Antibody mutations against a Bacillus CdiA-CT RNase A domain-containing protein

The target was a bacterial CdiA-CT RNase A domain-containing protein from Bacillus: MKRHVGKTDEELSQRLKKDLKITGSSTFKDRATAEKVASEVLKDPKNIKKVEKWLSDPKSRPTLALRYKGNGDVLGRSIERGSNTAEDVTNAKIVLKKGKDGEYILTGYPIK

The starting antibody Fv, numbered sequentially along each chain, was: VH: EVQLQESGPSLVKPSQTLSLTCSVTGDYDKFDAWSWIRKFPGNKLEYMGYIFFEVFALYHPSLKSRISITRDTSKNQHYLQLSSVTTEDTATYYCANRGLEYWGEGTLVTVSA VL: DIVLTQSPATLSVTPGDSVSLSCRASQSVDDDLHWYQQKSHESPRLLIKYASTLLSGIPSRFSGSGSGTDFTLSINSVETEDFGMYFCQQSYSSIKTFGGGTKLEIK

A model of the two together, with the target as the first chain:
């Protein structure tokens, strides 16, 4: 998650230039916002059922993406590939990964 | 590189809620998930569940209707609540990290009328 | 639930003997099988993780082997401090389970 927290618009643009495979570059405005989003996603009963099902199936994919639908409050900024401008974004994704020692938060980032 | 210590009542009456605290010292922030385990008379160990991050908890199916595991990161503590206890819940309760490498000393909780 | 069956339930030996403790899983757990020692009035102590990886500080007389459903903990030349309970535990499922234990006792 650190690559997606507290980045400037120029840092977002530089990431797009360095990693040609990504379709966008985004950042949460601060760590507190990122942690709140992760907490809200992981306490949502619908997401809890998804995570429980994913963990209980040893043959499920190694990652699970969970969406956070915001309430319109700005969570951070994003630049899409092909755009010259960052924009405020209000939604997010949190990605969990199965590890040898248990699941962990692989990444999280705000989205439009 | 962490030390864990359970605390709470040693005697609980049937139908009450058992509440335990695990206090963690050392490299607390190095771990992202915390577990509770209990050992029954007769040396049977049961993994009760864990809390991941701040709020996600996964529980043994047999306990799911009456267990709650929570944490307070500001105090380096996590908590077990087990409701509607019976004498069959008499056990030594341990807290541990998710990988079960670091265990508390354990606390015996007796459930009796 | 993944059931772990440990055998024998009790193993009586003289210090210096070499022993093997068995753990059988009801389904494959790959190498996600761990071994613990618990002495009277102490907390469990992790000896071996992932079937065969010995934890730092554990004597080299302990070793583990196996994968899938059949696992073995071996103690080469048992010492007096080795007596106590031994448990296997699987982490293949997020809800972990333990075996019923093997008591290692002095003959």
């Amino acid at each position: 998650m650190k690559r997606h927290v507290g980045k400037t618009d120029e840092e977002l643009s530089q990431r797009l230039k360095k990693d040609l495979k990504i379709t966008g570059s985004s950042t949460f405005k601060d760590r507190a916002t990122a942690e709140k989003v992760a907490s809200e996603v992981l306490k949502d009963p619908k997401n809890i059922k998804k995570v429980e099902k994913w963990l209980s199936d040893p043959k499920s994919r190694p990652t699970l993406a969970l969406r956070y639908k915001g309430n319109g409050d700005v969570l951070g900024r994003s630049i899409e590939r092909g755009s010259n401008t960052a924009e405020d974004v209000t939604n997010a994704k949190i990605v969990l990964k199965k590890g040898k020692d248990g699941e962990y938060i692989l990444t999280g980032y705000p989205i439009k | 590189e962490v030390q864990l210590q359970e605390s709470g009542p040693s005697l609980v009456k049937p139908s009450q809620t058992l509440s335990l605290t695990c206090s963690v010292t050392g490299d607390y922030d190095k771990f992202d998930a915390w577990s509770w385990i209990r050992k029954f008379p007769g040396n049977k160990l049961e993994y009760m569940g864990y809390i991941f991050f701040e709020v996600f908890a996964l529980y043994h199916p047999s306990l799911k209707s009456r267990i709650s595991i929570t944490r307070d990161t500001s105090k380096n503590q996590h908590y077990l609540q087990l409701s509607s206890v019976t004498t069959e819940d008499t056990a030594t309760y341990y807290c541990a990290n998710r990988g079960l490498e670091y265990w508390g000393e354990g606390t015996l909780v007796t459930v009796s009328a | 639930d993944i059931v772990l069956t440990q055998s024998p339930a009790t193993l009586s030996v003289t210090p210096g003997d070499s022993v093997s403790l068995s753990c059988r899983a009801s389904q494959s757990v790959d190498d996600d099988l761990h071994w613990y020692q618990q002495k009277s009035h102490e907390s469990p102590r992790l000896l071996i993780k992932y079937a065969s990886t010995l934890l730092s500080g554990i004597p080299s007389r302990f070793s583990g082997s196996g994968s899938g459903t059949d696992f073995t903990l071996s103690i080469n030349s048992v010492e007096t401090e080795d007596f106590g309970m031994y448990f296997c535990q699987q982490s293949y499922s997020s809800i972990k389970t333990f075996g019923g234990g093997t008591k290692l006792e002095i003959k």

All structures and binding effects here are computed predictions, not measurements.

1. VH D32V/F52L changed a CDR-H1 aspartate that grazed target E103 and Y104, and a CDR-H2 ring that packed against both and I105. Against the parent (the best design so far), predicted binding was worse. No reliable pose emerged, so the loss of aromatic packing is only a possible cause.

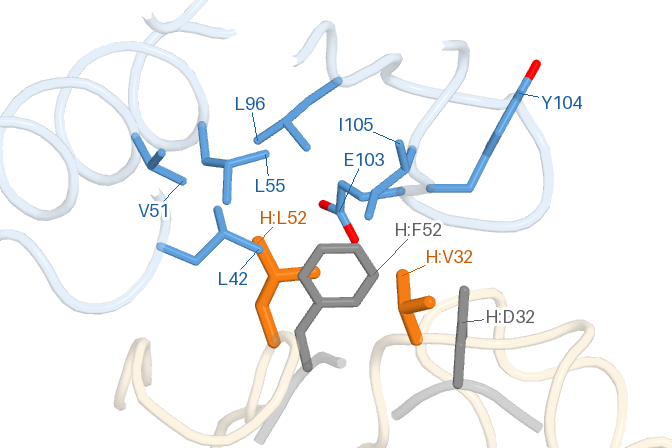
VH D32V/F52L near target E103, Y104 and I105, with old side chains gray, new ones orange and target residues blue. Here and below, any dashes link polar atoms that lie close in one sampled model; the text goes by what most predictions agree on, which may be fewer bonds.

2. VH F56R/L58F/R98K altered CDR-H2 contacts with target I48 and V51 (VH F56) and E52 (VH L58), plus the CDR-H3 arginine's salt bridge to target E103 and hydrogen bonds to nearby backbone. This variant was predicted to underperform the parent badly. Its placement was uncertain, though putting a charge against hydrophobic side chains may have been costly.

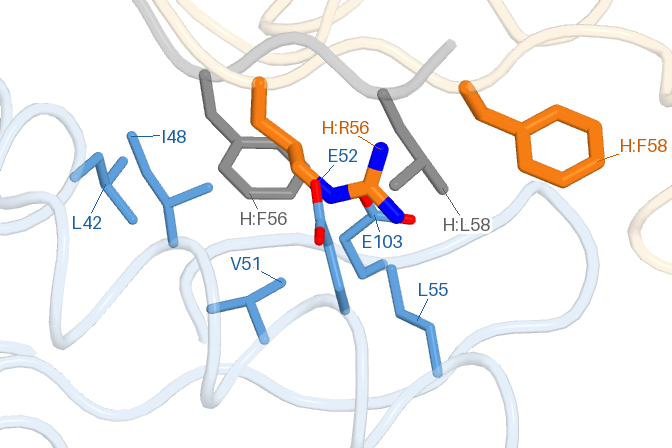
VH F56R/L58F near target I48, V51 and E52.

3. VH F31L shrank a CDR-H1 residue with no stable target contact. The mutation was estimated to diminish binding. The variant could not be placed confidently, and contacts do not explain the loss.

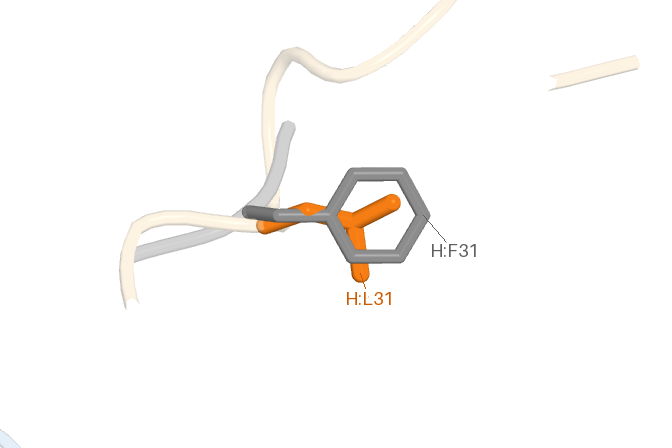
VH F31L laid onto the parent's pose, with no target residue close enough to draw.

4. VH F53G/VL D32K removed a CDR-H2 ring lying against target A38, S39, L42 and I105, and reversed a CDR-L1 charge paired with target K100. Here, predicted binding got far worse. No dependable pose was found; lost packing and charge repulsion were both plausible causes.

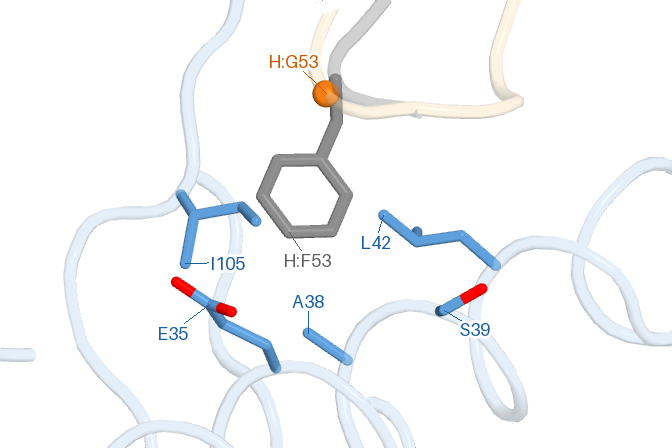
VH F53G near target A38, S39, L42 and I105.

5. VL S93M lengthened a CDR-L3 serine that had no lasting target contact. For this variant, the modelled interface bound far better, and it became the parent. Methionine reached target S56 and P58, suggesting that its flexible, nonpolar chain covered surface beyond serine's reach. Elsewhere, VH F56 gained target E52, VH K64 lost its salt bridge to that residue, and VH F52 left target I105.

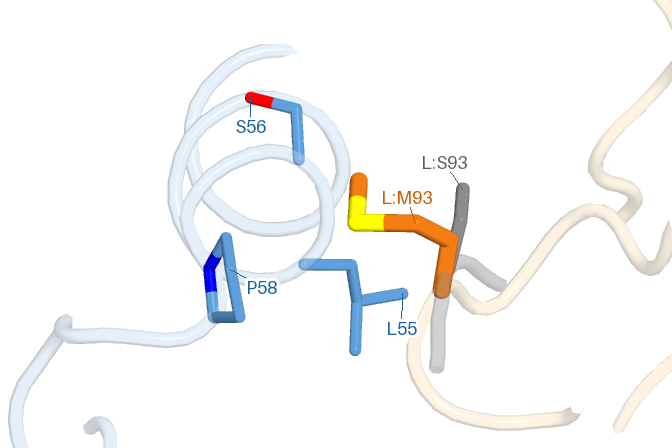
VL S93M near target L55, S56 and P58.

6. VH F53G/VL D30Y again removed the ring against target A38, S39, L42 and I105, while changing a CDR-L1 residue with no steady partner. Relative to the parent, the prediction was far worse. Neither new residue held a contact. Glycine probably left the hydrophobic patch uncovered, although its effect was not isolated.

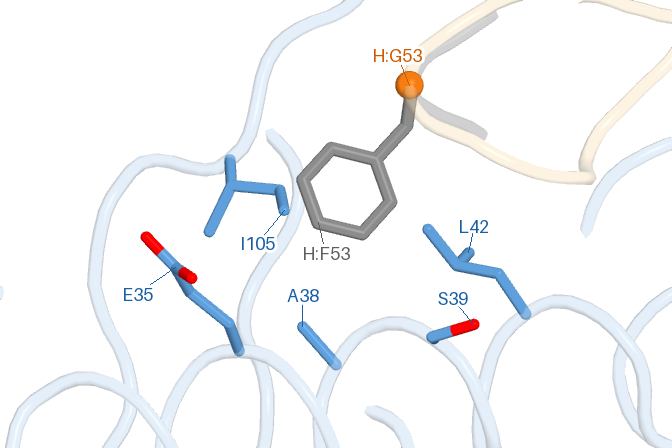
VH F53G beside target A38, S39, L42 and I105.

7. VL D32Y replaced the CDR-L1 aspartate salt-bridged to target K100. The binder carrying it roughly matched the parent in predicted binding and was not kept. Tyrosine packed against the same lysine, so either packing compensated or this salt bridge contributed little.

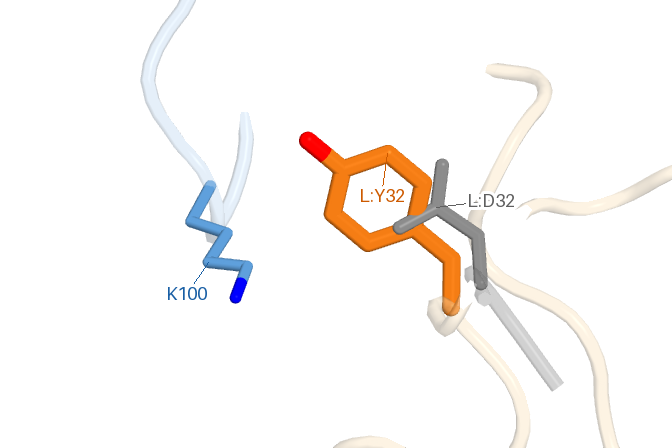
VL D32Y beside target K100.

8. VL D31W/Y92V changed the other CDR-L1 aspartate paired with target K100, and a CDR-L3 tyrosine resting on target P58. The model estimated that binding fell sharply. Neither replacement kept a contact, and VL M93 also lost target P58. Aromatic rings stack well on proline, so uncovering it may have mattered alongside the broken salt bridge.

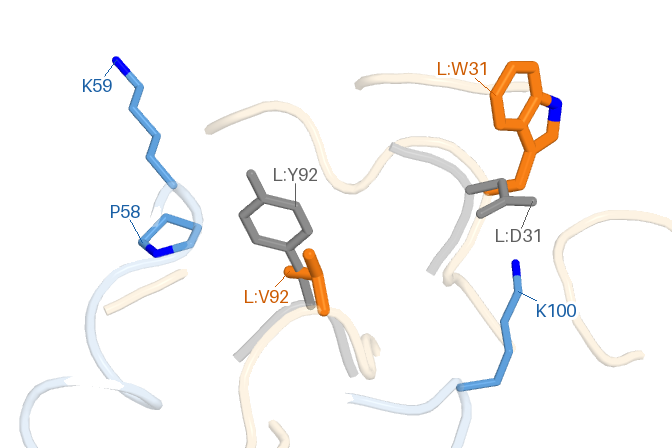
VL D31W/Y92V near target P58, K59 and K100.

9. VH F53V/F56R with VL S94Y changed three sites. VH F53 had covered target A38, S39, L42 and I105, VH F56 had covered target I48, V51, E52 and L55, and VL S94 in CDR-L3 had brushed target L55. With these mutations, predicted binding got much worse. Valine retained only target L42 and arginine only I48, while tyrosine packed against target L55 and S56. The CDR-H2 losses probably outweighed any VL gain.

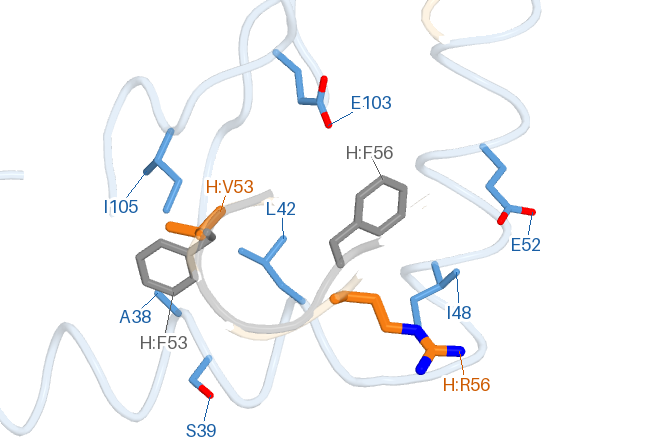
VH F53V/F56R near target L42, I48 and I105.

10. VH F52K/L58V with VL D31E altered, respectively, packing against target E103 and Y104, packing against target E52, and a salt bridge to target K100. For this variant, the computed interface bound far worse. No trustworthy pose resulted. Replacing a flat ring with charged lysine was the most drastic change, but any of the three could have contributed.

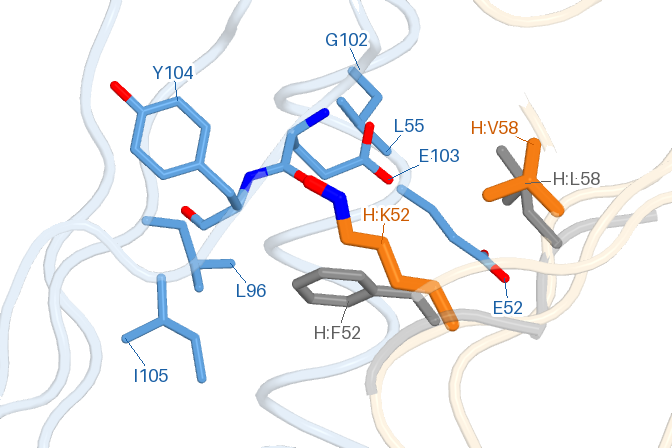
VH F52K/L58V near target E52, E103 and Y104.

11. VL D32K/S94H reversed a charge paired with target K100 and enlarged the serine that skimmed target L55. Against the parent, predicted binding was better, and both mutations were carried forward. Lysine made no steady contact, whereas histidine packed against target L55 and S56. Several VH contacts also shifted. The new ring plausibly supplied the gain, though it was not tested alone, and the VL D32 salt bridge again looked dispensable.

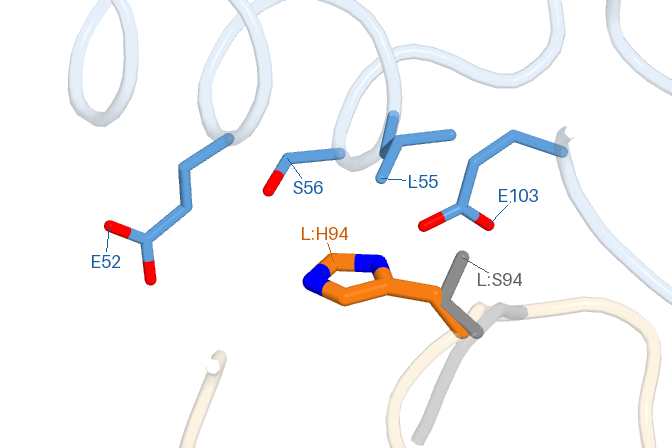
VL S94H near target L55 and S56.

12. VH R98N shortened the CDR-H3 arginine that lay against target G102 and held E103 through a salt bridge and a hydrogen bond to its backbone. This binder was predicted to fall far short of the parent. Asparagine still touched target G102 and hydrogen-bonded to E103, but the salt bridge vanished, as did the VH Y50 hydrogen bond to that glutamate. New VH D32 contacts with target Y104 and I105 apparently did not compensate in this parent.

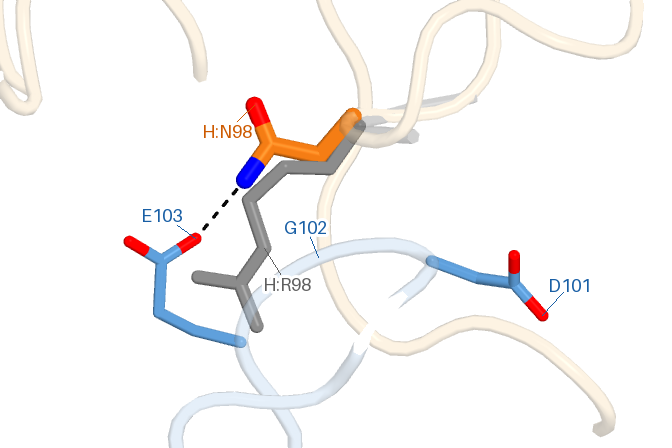
VH R98N near target D101, G102 and E103, with the old binder laid onto the new pose.

13. VH F31L/F56I/R98N changed the noncontacting CDR-H1 ring, the CDR-H2 ring now against target L42, I48 and V51, and the arginine at target G102 and E103. The model estimated that the combination boosted binding, and it became the parent. Leucine grazed target D101, isoleucine kept I48 and V51, and asparagine hydrogen-bonded to E103. VH K30 and D32 gained packing against target Y104, and VH D32 bonded to the backbone of target I105. Two of these mutations had fared poorly alone, so their effects probably depended on context. VH F56I was never isolated, and the contacts do not fully explain the reversal.

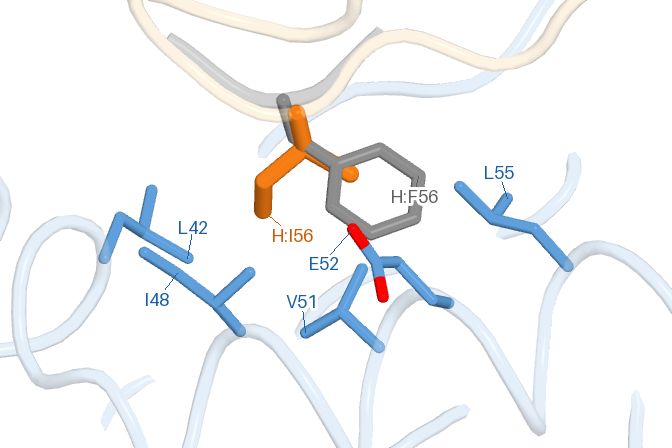
VH F56I near target L42, I48 and V51, with the old binder laid onto the new pose.

14. VH Y50L/F53W with VL Y50P replaced three aromatics. In CDR-H2, VH Y50 had touched target L55 and E103, and VH F53 target S39, L42 and I105. In CDR-L2, VL Y50 had packed against target K100 and bonded to its backbone. Here, predicted binding got far worse. The pose shifted: leucine lost contact, tryptophan met target L42 and L106, and proline met target D101. VH K30 and D32 also lost their contacts. The changed shapes probably disturbed the fit in several places.

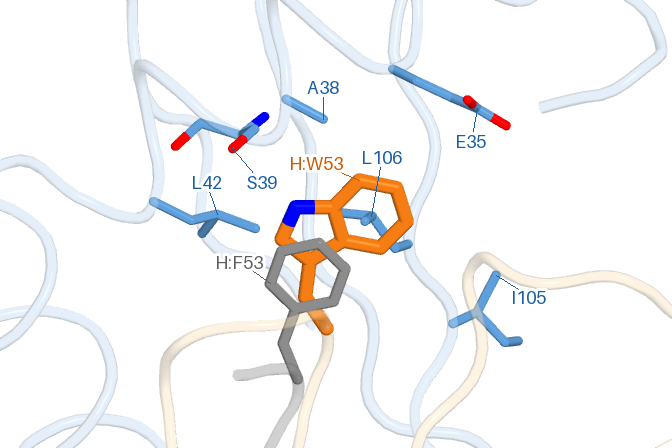
VH F53W near target L42, I105 and L106.

15. VH I56F/VL M93S restored two starting residues, replacing the isoleucine against target I48 and V51 and the methionine against target P58. For this variant, the modelled interface bound far worse, and the parent stayed. Phenylalanine kept both partners and added target E52 and L55, while serine made no stable contact. VH E54 also lost its salt bridge to target K43. Losing methionine was a likely cause, given variant 5, although the ring may have disturbed its neighbours too.

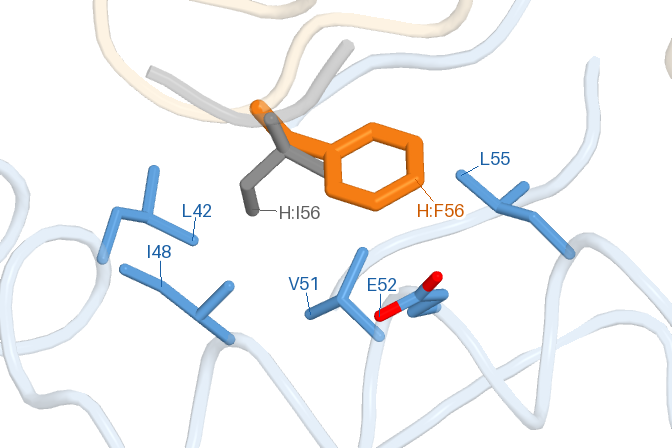
VH I56F near target I48, V51, E52 and L55.

The best design was variant 13, predicted to bind far better than the start. It carried VH F31L/F56I/R98N and VL D32K/S93M/S94H: VH: EVQLQESGPSLVKPSQTLSLTCSVTGDYDKLDAWSWIRKFPGNKLEYMGYIFFEVIALYHPSLKSRISITRDTSKNQHYLQLSSVTTEDTATYYCANNGLEYWGEGTLVTVSA VL: DIVLTQSPATLSVTPGDSVSLSCRASQSVDDKLHWYQQKSHESPRLLIKYASTLLSGIPSRFSGSGSGTDFTLSINSVETEDFGMYFCQQSYMHIKTFGGGTKLEIK

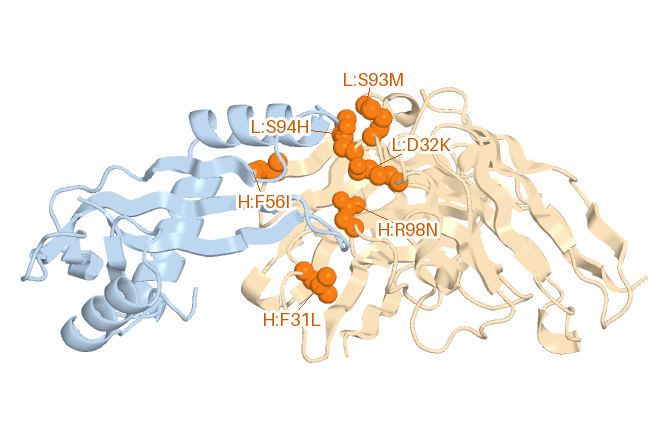
The final complex, with the target pale blue, the binder pale orange and side chains that differ from the start as orange spheres.

The predictions favored a hydrophobic CDR-H2 face: aromatic VH Y50, F52 and F53 over target L42, V51, L55 and the E103–I105 strand, with a nonpolar residue at VH 56 against target I48 and V51. They also favored a CDR-L3 large enough to cover target L55, S56 and P58, using VL Y92, M93 and H94. Of these, the methionine had the clearest individual support.

At the polar edge, the preferred design held target K100 with VL Y50 and retained VL D31, while VL 32 did not need an acid. Target E103 had a polar partner at VH 98, where asparagine was favored only alongside VH F31L/F56I. Although the evidence came from combined mutations, the predictions argued against shrinking VH F53, putting positive charges at VH 52 or 56, and trimming the side chains that covered target P58.